# Fitting a minibinder to bacterial GMP synthase

The binder covers a patch of bacterial glutamine-hydrolyzing GMP synthase made up of several loops, a short stretch of strand and the beginning of a helix. Aromatic side chains, glycines and acidic groups lie close together on this surface. All structures and binding effects described here are computed, not measured.

Target sequence: MKIGILLTGHPPDELQDKFSEYDAMFAALLDGNGFTYETFAVVDGQFPKDAFQADGWIITGSRHGAYEDHAWIPPLEDLIRAVQHSGRPLIGVCFGHQIIAQALGGKVEKFTGGWAVGRTEYDLDGQSVTLNAWHQDQVVELPEGARVIGANDFCRNAMVSYGDNIWTVQAHPEYGDAFIQGLMETRGKGVVPDPLMEAAANRLPGPDDNATIGRHMAEFLKKERA

Starting sequence of the 91-residue binder: MSAEKFREALEGYFDIEAIEELFAKAGMTIEEFFEKIFENKDENYEDIDEAIDEAFEEIEEEFEDEEGFGVVEGFRKQMRVLIDYLERKEQ

Predicted complex (target, then binder):
Amino acid sequence: MKIGILLTGHPPDELQDKFSEYDAMFAALLDGNGFTYETFAVVDGQFPKDAFQADGWIITGSRHGAYEDHAWIPPLEDLIRAVQHSGRPLIGVCFGHQIIAQALGGKVEKFTGGWAVGRTEYDLDGQSVTLNAWHQDQVVELPEGARVIGANDFCRNAMVSYGDNIWTVQAHPEYGDAFIQGLMETRGKGVVPDPLMEAAANRLPGPDDNATIGRHMAEFLKKERA
Amino acid sequence: MSAEKFREALEGYFDIEAIEELFAKAGMTIEEFFEKIFENKDENYEDIDEAIDEAFEEIEEEFEDEEGFGVVEGFRKQMRVLIDYLERKEQ
Repeated sequence: MKIGILLTGHPPDELQDKFSEYDAMFAALLDGNGFTYETFAVVDGQFPKDAFQADGWIITGSRHGAYEDHAWIPPLEDLIRAVQHSGRPLIGVCFGHQIIAQALGGKVEKFTGGWAVGRTEYDLDGQSVTLNAWHQDQVVELPEGARVIGANDFCRNAMVSYGDNIWTVQAHPEYGDAFIQGLMETRGKGVVPDPLMEAAANRLPGPDDNATIGRHMAEFLKKERA
Repeated sequence: MSAEKFREALEGYFDIEAIEELFAKAGMTIEEFFEKIFENKDENYEDIDEAIDEAFEEIEEEFEDEEGFGVVEGFRKQMRVLIDYLERKEQ
């Protein structure tokens, strides 16, 4: 099964010697499922020809807001709608979660309640799931047909499904504790409030449910669809 | 800690207009919130979390939907983090 990875951003330059690009992070998270990957750096203007160039799709995170005026955002939104209509599976993570909601008629804003940083717990169908968060933007209005499947008190729309072929998550199952620490030491400086970064650092290291969510993502991608 | 220093901390942490609007729904200013949390009780750190929750329960009563509830919860959680941080810096 070929998975198309739509890159909407890159890790900080300061971390490139220690950490891979986001597409390699997802390939590692989904390892052992027989997937092959083709990467499209849509943030750099590199798009697939159409929704059929891969058997399933993943949209990665970005430091950009979905509401920002970038030349690559409108064609990405068109592609999201095309993938939706194709019935092929689509997963969105962080920015990917947000841009999918926006493309389908929802609204993304810089959340007035502030940032979520580091180890964060979510209720997923009555089970507690711990993932690393790194975001200030949230989906604040859901499009028609959205179903919330995961949430917490801070992020009410943390995991969302659309029909049977789209699944999204606000947090990062591809981020381990070391990468979160790296972000706090680089991209977070002067951007994320110091109190939040200190609280997040005090929770490191810790357990997470990255592998559990990775298995859910793989099963979602492999699901037989009519 | 003064109300002025507290407001400065909020401005560096939150969108100040958004938090002022939040408090205004409950008929409250930032200064009145500060007095409720810091000045109308014994100088006692173990009571602050309860005072924060009480103030935010009053604010929360002014909201009727899931989106408004999420905003209030966001401010509550982040306010607790900020106040804990400020208390540690004063000691």

The binder's fifth helix supplies most contacts, running from the target's Val140 and Arg156, past its Phe111–Trp115 loop, to its Pro195 and Glu198. Each variant is made from the baseline, the best design so far, and compared with it.

## Charged positions along the contact helix

E67K+R88K is predicted to bind more strongly than the starting design and becomes the baseline. The binder's Glu67 sat near the target's Glu141, like charge against like. Lys67 keeps the packing on target Val140 and forms a salt bridge with Glu109. Binder position 88, meanwhile, loses its bridge to target Glu198. Relief of repulsion is a plausible explanation, but neither change is tested alone.

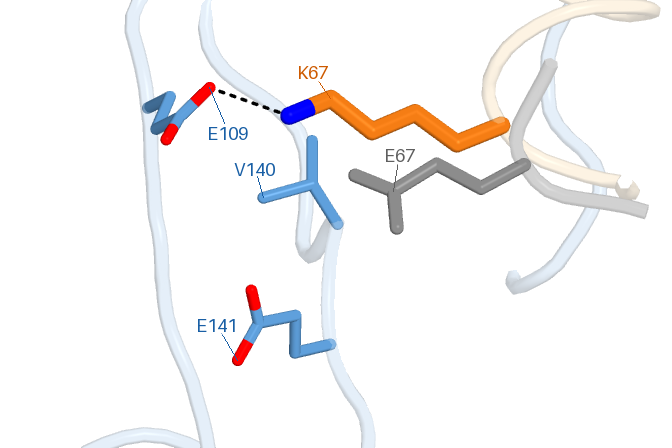
E67K beside target Glu109, Val140 and Glu141, with the old side chain gray, the new one orange and target residues blue. Only one of the repeated predictions is pictured each time, with dashes for its possible hydrogen bonds; some don't hold up in repeat predictions, and the text doesn't count them.

The modelled interface of K67E+V81D is likely worse than the baseline's. No reliable binding arrangement emerges. The pair restores the acid at binder position 67 and puts another where Val81 touched the target's nonpolar Pro195 and Leu196. Either could contribute.

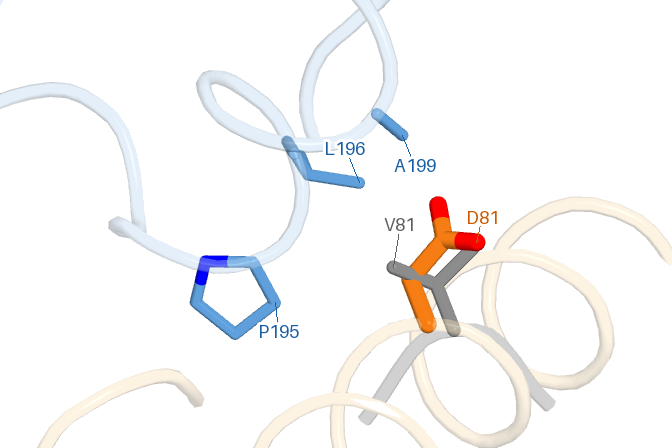
V81D with target Pro195, Leu196 and Ala199.

Carrying E73K, the binder is expected to attach less firmly. Its Glu73 rests against target Asp153, so reversing the charge looks attractive, yet the lysine variant cannot be placed with confidence. The contacts do not explain why.

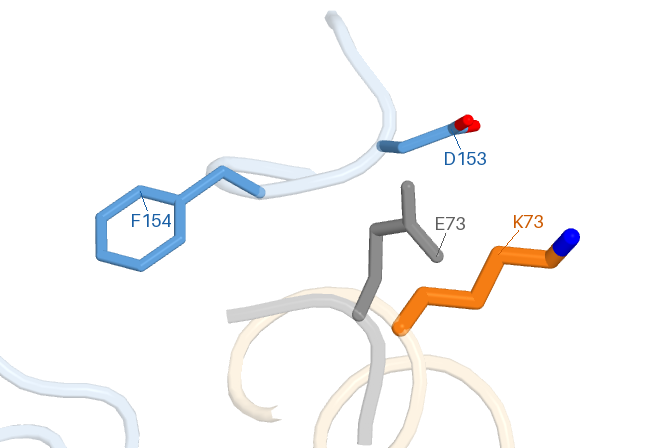
E73K with target Asp153 and Phe154.

## Around the Phe111–Trp115 loop

F14M gives stronger predicted binding and is carried forward. Neither side chain at this binder loop position makes a lasting target contact. The binder's Val71 gains packing on target Thr112 while its Ala18 loses it, suggesting an indirect adjustment of the fit.

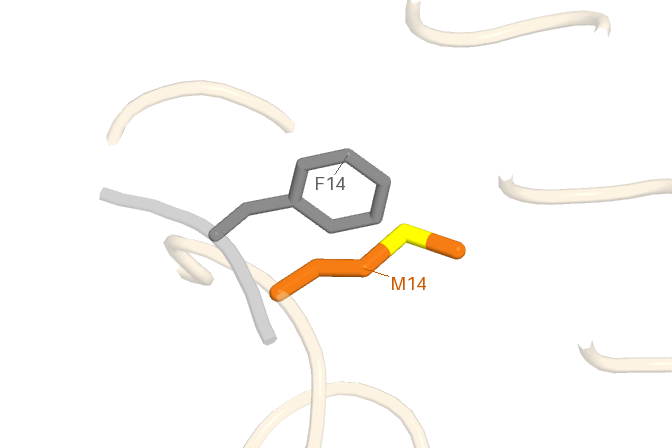
F14M, with no target residue near enough to draw.

For K77L+Q78N, the computed interface is probably poorer than the baseline's. The binder's Lys77 donated a hydrogen bond to the backbone of target Trp115; leucine cannot, and only grazes Phe154. Binder Asn78 keeps glutamine's hydrogen bond to the target's Gly113 backbone but, being shorter, no longer reaches Leu196. Val71 also leaves Thr112. The costs of the two changes cannot be separated.

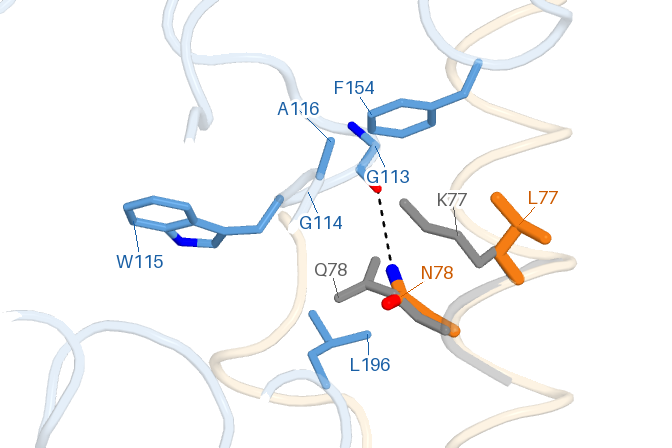
K77L+Q78N with target Gly113, Trp115, Phe154 and Leu196.

With K67M, the binder should hold far less firmly, according to the prediction. Methionine gives up lysine's contacts with target Glu109 and Val140 and settles on Phe111. The binder shifts, gaining contacts elsewhere but breaking the salt bridge from its Glu66 to target Arg156. A nonpolar side chain here may draw the helix out of position.

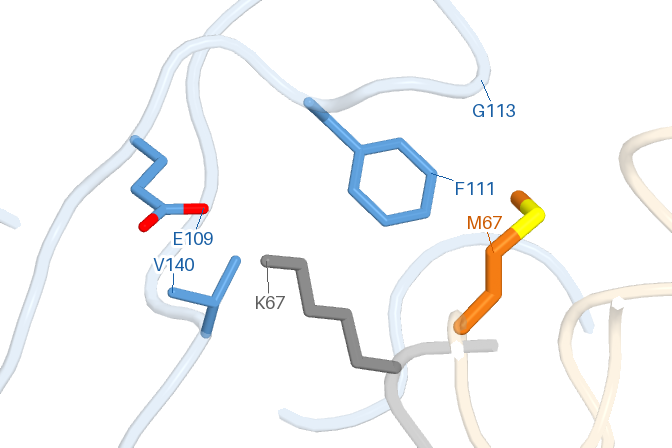
K67M with target Glu109, Phe111 and Val140.

## The Pro195 surface

Against the baseline, V81A is predicted to be stronger, and it is kept. The binder's valine touched target Pro195, Leu196 and Ala199; alanine stays on Pro195, and binder Lys77 gains packing on target Phe154. A smaller nonpolar group may let the helix seat more comfortably.

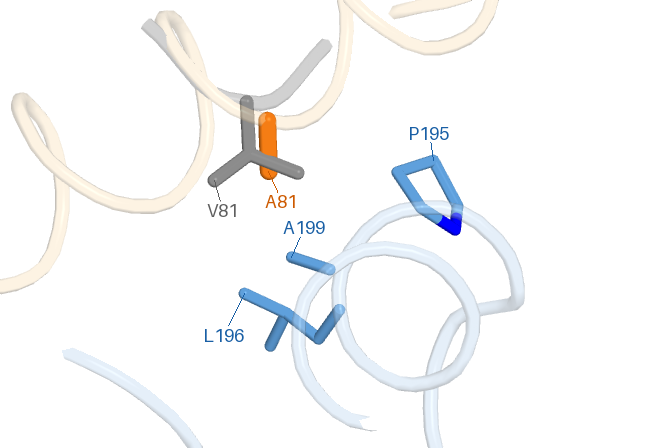
V81A with target Pro195, Leu196 and Ala199.

## Between Phe111 and Phe154

The interface modelled for G70Y+V71Y is likely much worse than the baseline's. Binder Gly70 only brushed target Phe111, Asp153 and Phe154, while Val71 lay against Phe111 and Thr112. With two tyrosines there is no dependable placement, perhaps because the rings lack room.

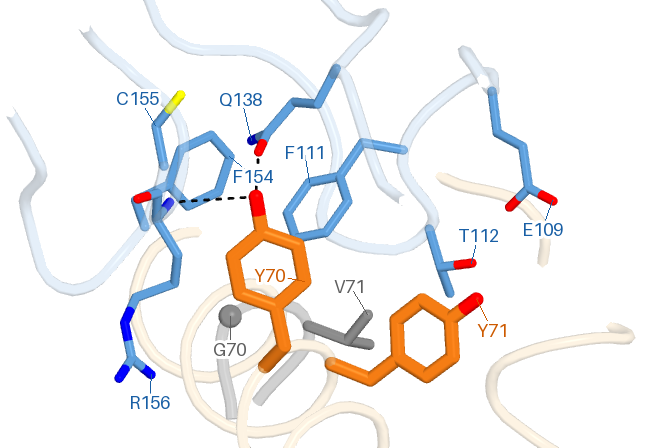
G70Y+V71Y with target Phe111, Thr112, Phe154 and Arg156.

Bearing V71N, the binder is expected to attach much less firmly. Asparagine leaves valine's site on target Phe111 and Thr112, hydrogen-bonds to Asp153 and packs on Arg156. The binder moves, and its Glu66 and Lys67 lose their salt bridges. New hydrogen bonds apparently do not repay the loss of the original fit.

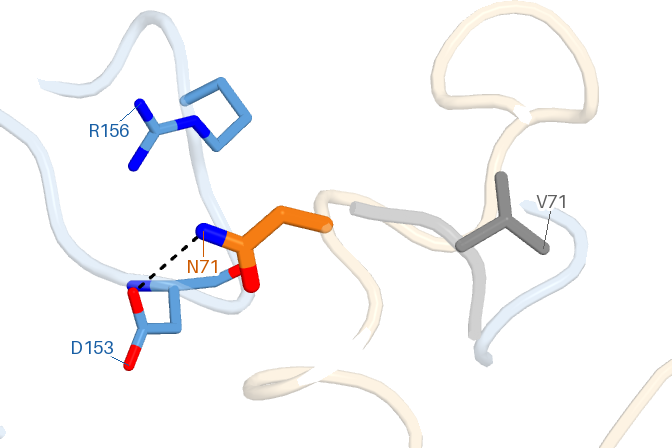
V71N with target Asp153 and Arg156, the old binder superimposed on the new pose.

K67R+G70V is far weaker than the baseline in the prediction, and its position on the target is uncertain. Arginine preserves the charge at binder position 67, while valine adds branched bulk at 70. Crowding is a reasonable suspect, although arginine's part is unresolved.

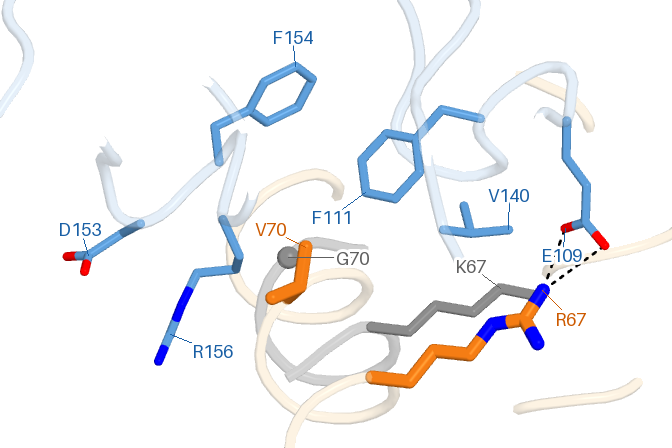
K67R+G70V with target Glu109, Phe111, Val140 and Phe154.

G74H likely makes the computed interface much worse. The binder's Gly74 lies lightly against target Gly113 and Phe154, and histidine yields no convincing complex. A glycine with so little contact may still mark a close approach that has no space for a ring.

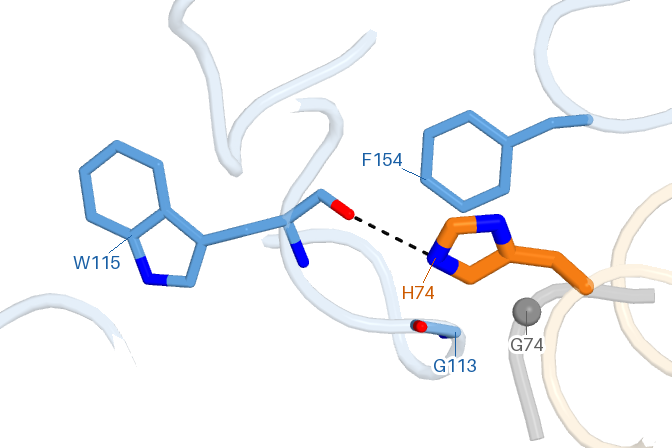
G74H with target Gly113, Trp115 and Phe154.

## From Val140 across to Pro195

Carrying K67Q, the binder is predicted to attach more firmly, making this the new baseline. Glutamine retains the packing on target Val140 without the Glu109 salt bridge, and binder Tyr13 loses touch with target Pro193. These contacts do not explain the gain, but the bridge appears dispensable. A neutral, polar side chain may suit this mixed nonpolar and acidic edge.

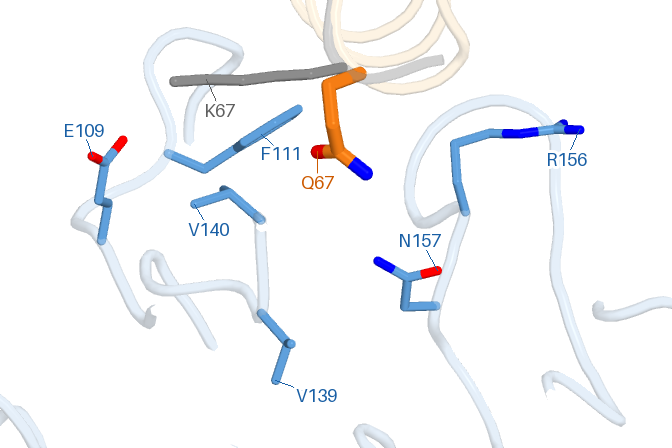
K67Q with target Glu109, Phe111, Val140 and Arg156.

V71Y alone gives weaker predicted binding than the baseline. Tyrosine keeps valine's contact with target Thr112 but loses Phe111. The binder's Gln67 also comes off Val140, and its Phe75 off Thr112, suggesting that the larger side chain disturbs its neighbours.

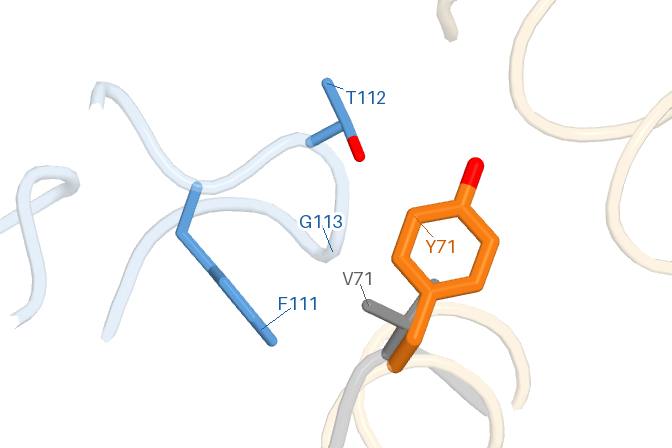
V71Y with target Phe111, Thr112 and Gly113.

The predicted interface for G74F is likely far poorer than the baseline's. Replacing the binder glycine beside target Gly113 and Phe154 again leaves no trustworthy arrangement. A nonpolar ring fares badly just as histidine does, which points to size as the obstacle.

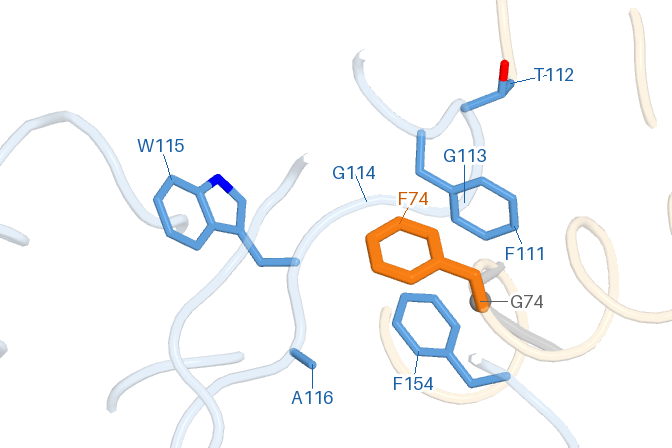
G74F with target Gly113, Trp115 and Phe154, the variant superimposed on the earlier design's pose.

With A81D, attachment is expected to be less firm. Alanine now lies on target Pro195 and Leu196, whereas aspartate touches Pro195 and Ala199. Binder Lys77 loses both its hydrogen bond to Trp115 and its packing on Phe154. A carboxylate probably sits poorly on this nonpolar surface.

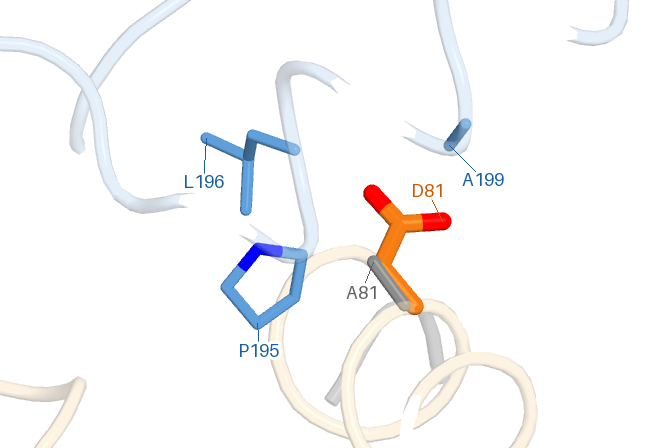
A81D with target Pro195, Leu196 and Ala199.

## What the target asks of a binder

The best design is F14M+E67Q+V81A+R88K relative to the start. It is predicted to bind far better, with a confidently modelled interface.

Final sequence: MSAEKFREALEGYMDIEAIEELFAKAGMTIEEFFEKIFENKDENYEDIDEAIDEAFEEIEEEFEDEQGFGVVEGFRKQMRALIDYLEKKEQ

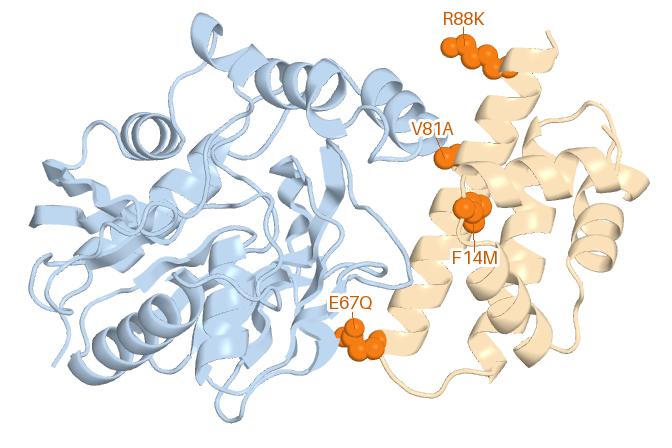
The final complex, with the target pale blue, the binder pale orange and side chains differing from the start as orange spheres.

The predictions favor one helix lying close against the target's loops. Its centre needs compact residues: glycine at binder position 74, probably glycine at 70 (never changed alone), and nonpolar valine at 71 against target Phe111 and Thr112. Binder Phe75 also packs on Thr112, while Lys77 and Gln78 offer long side chains that hydrogen-bond to the target backbone at Trp115 and Gly113.

At one end, polar, neutral glutamine is the preferred choice tried at binder position 67, against target Val140. At the other, small Ala81 joins the binder's Tyr13, Leu82 and Tyr85 around target Pro195. Salt bridges flank the final model, from binder Glu66 to target Arg156 and from binder Lys88 to target Glu198, the latter absent when lysine was first introduced. Away from the contacts, methionine is favored over phenylalanine at binder position 14.

The predictions discourage rings at binder positions 71 and 74, asparagine at 71, methionine at 67, aspartate at 81 and lysine at 73. Overall, they favor preserving the seating of the helix over adding bulk or charge pairs.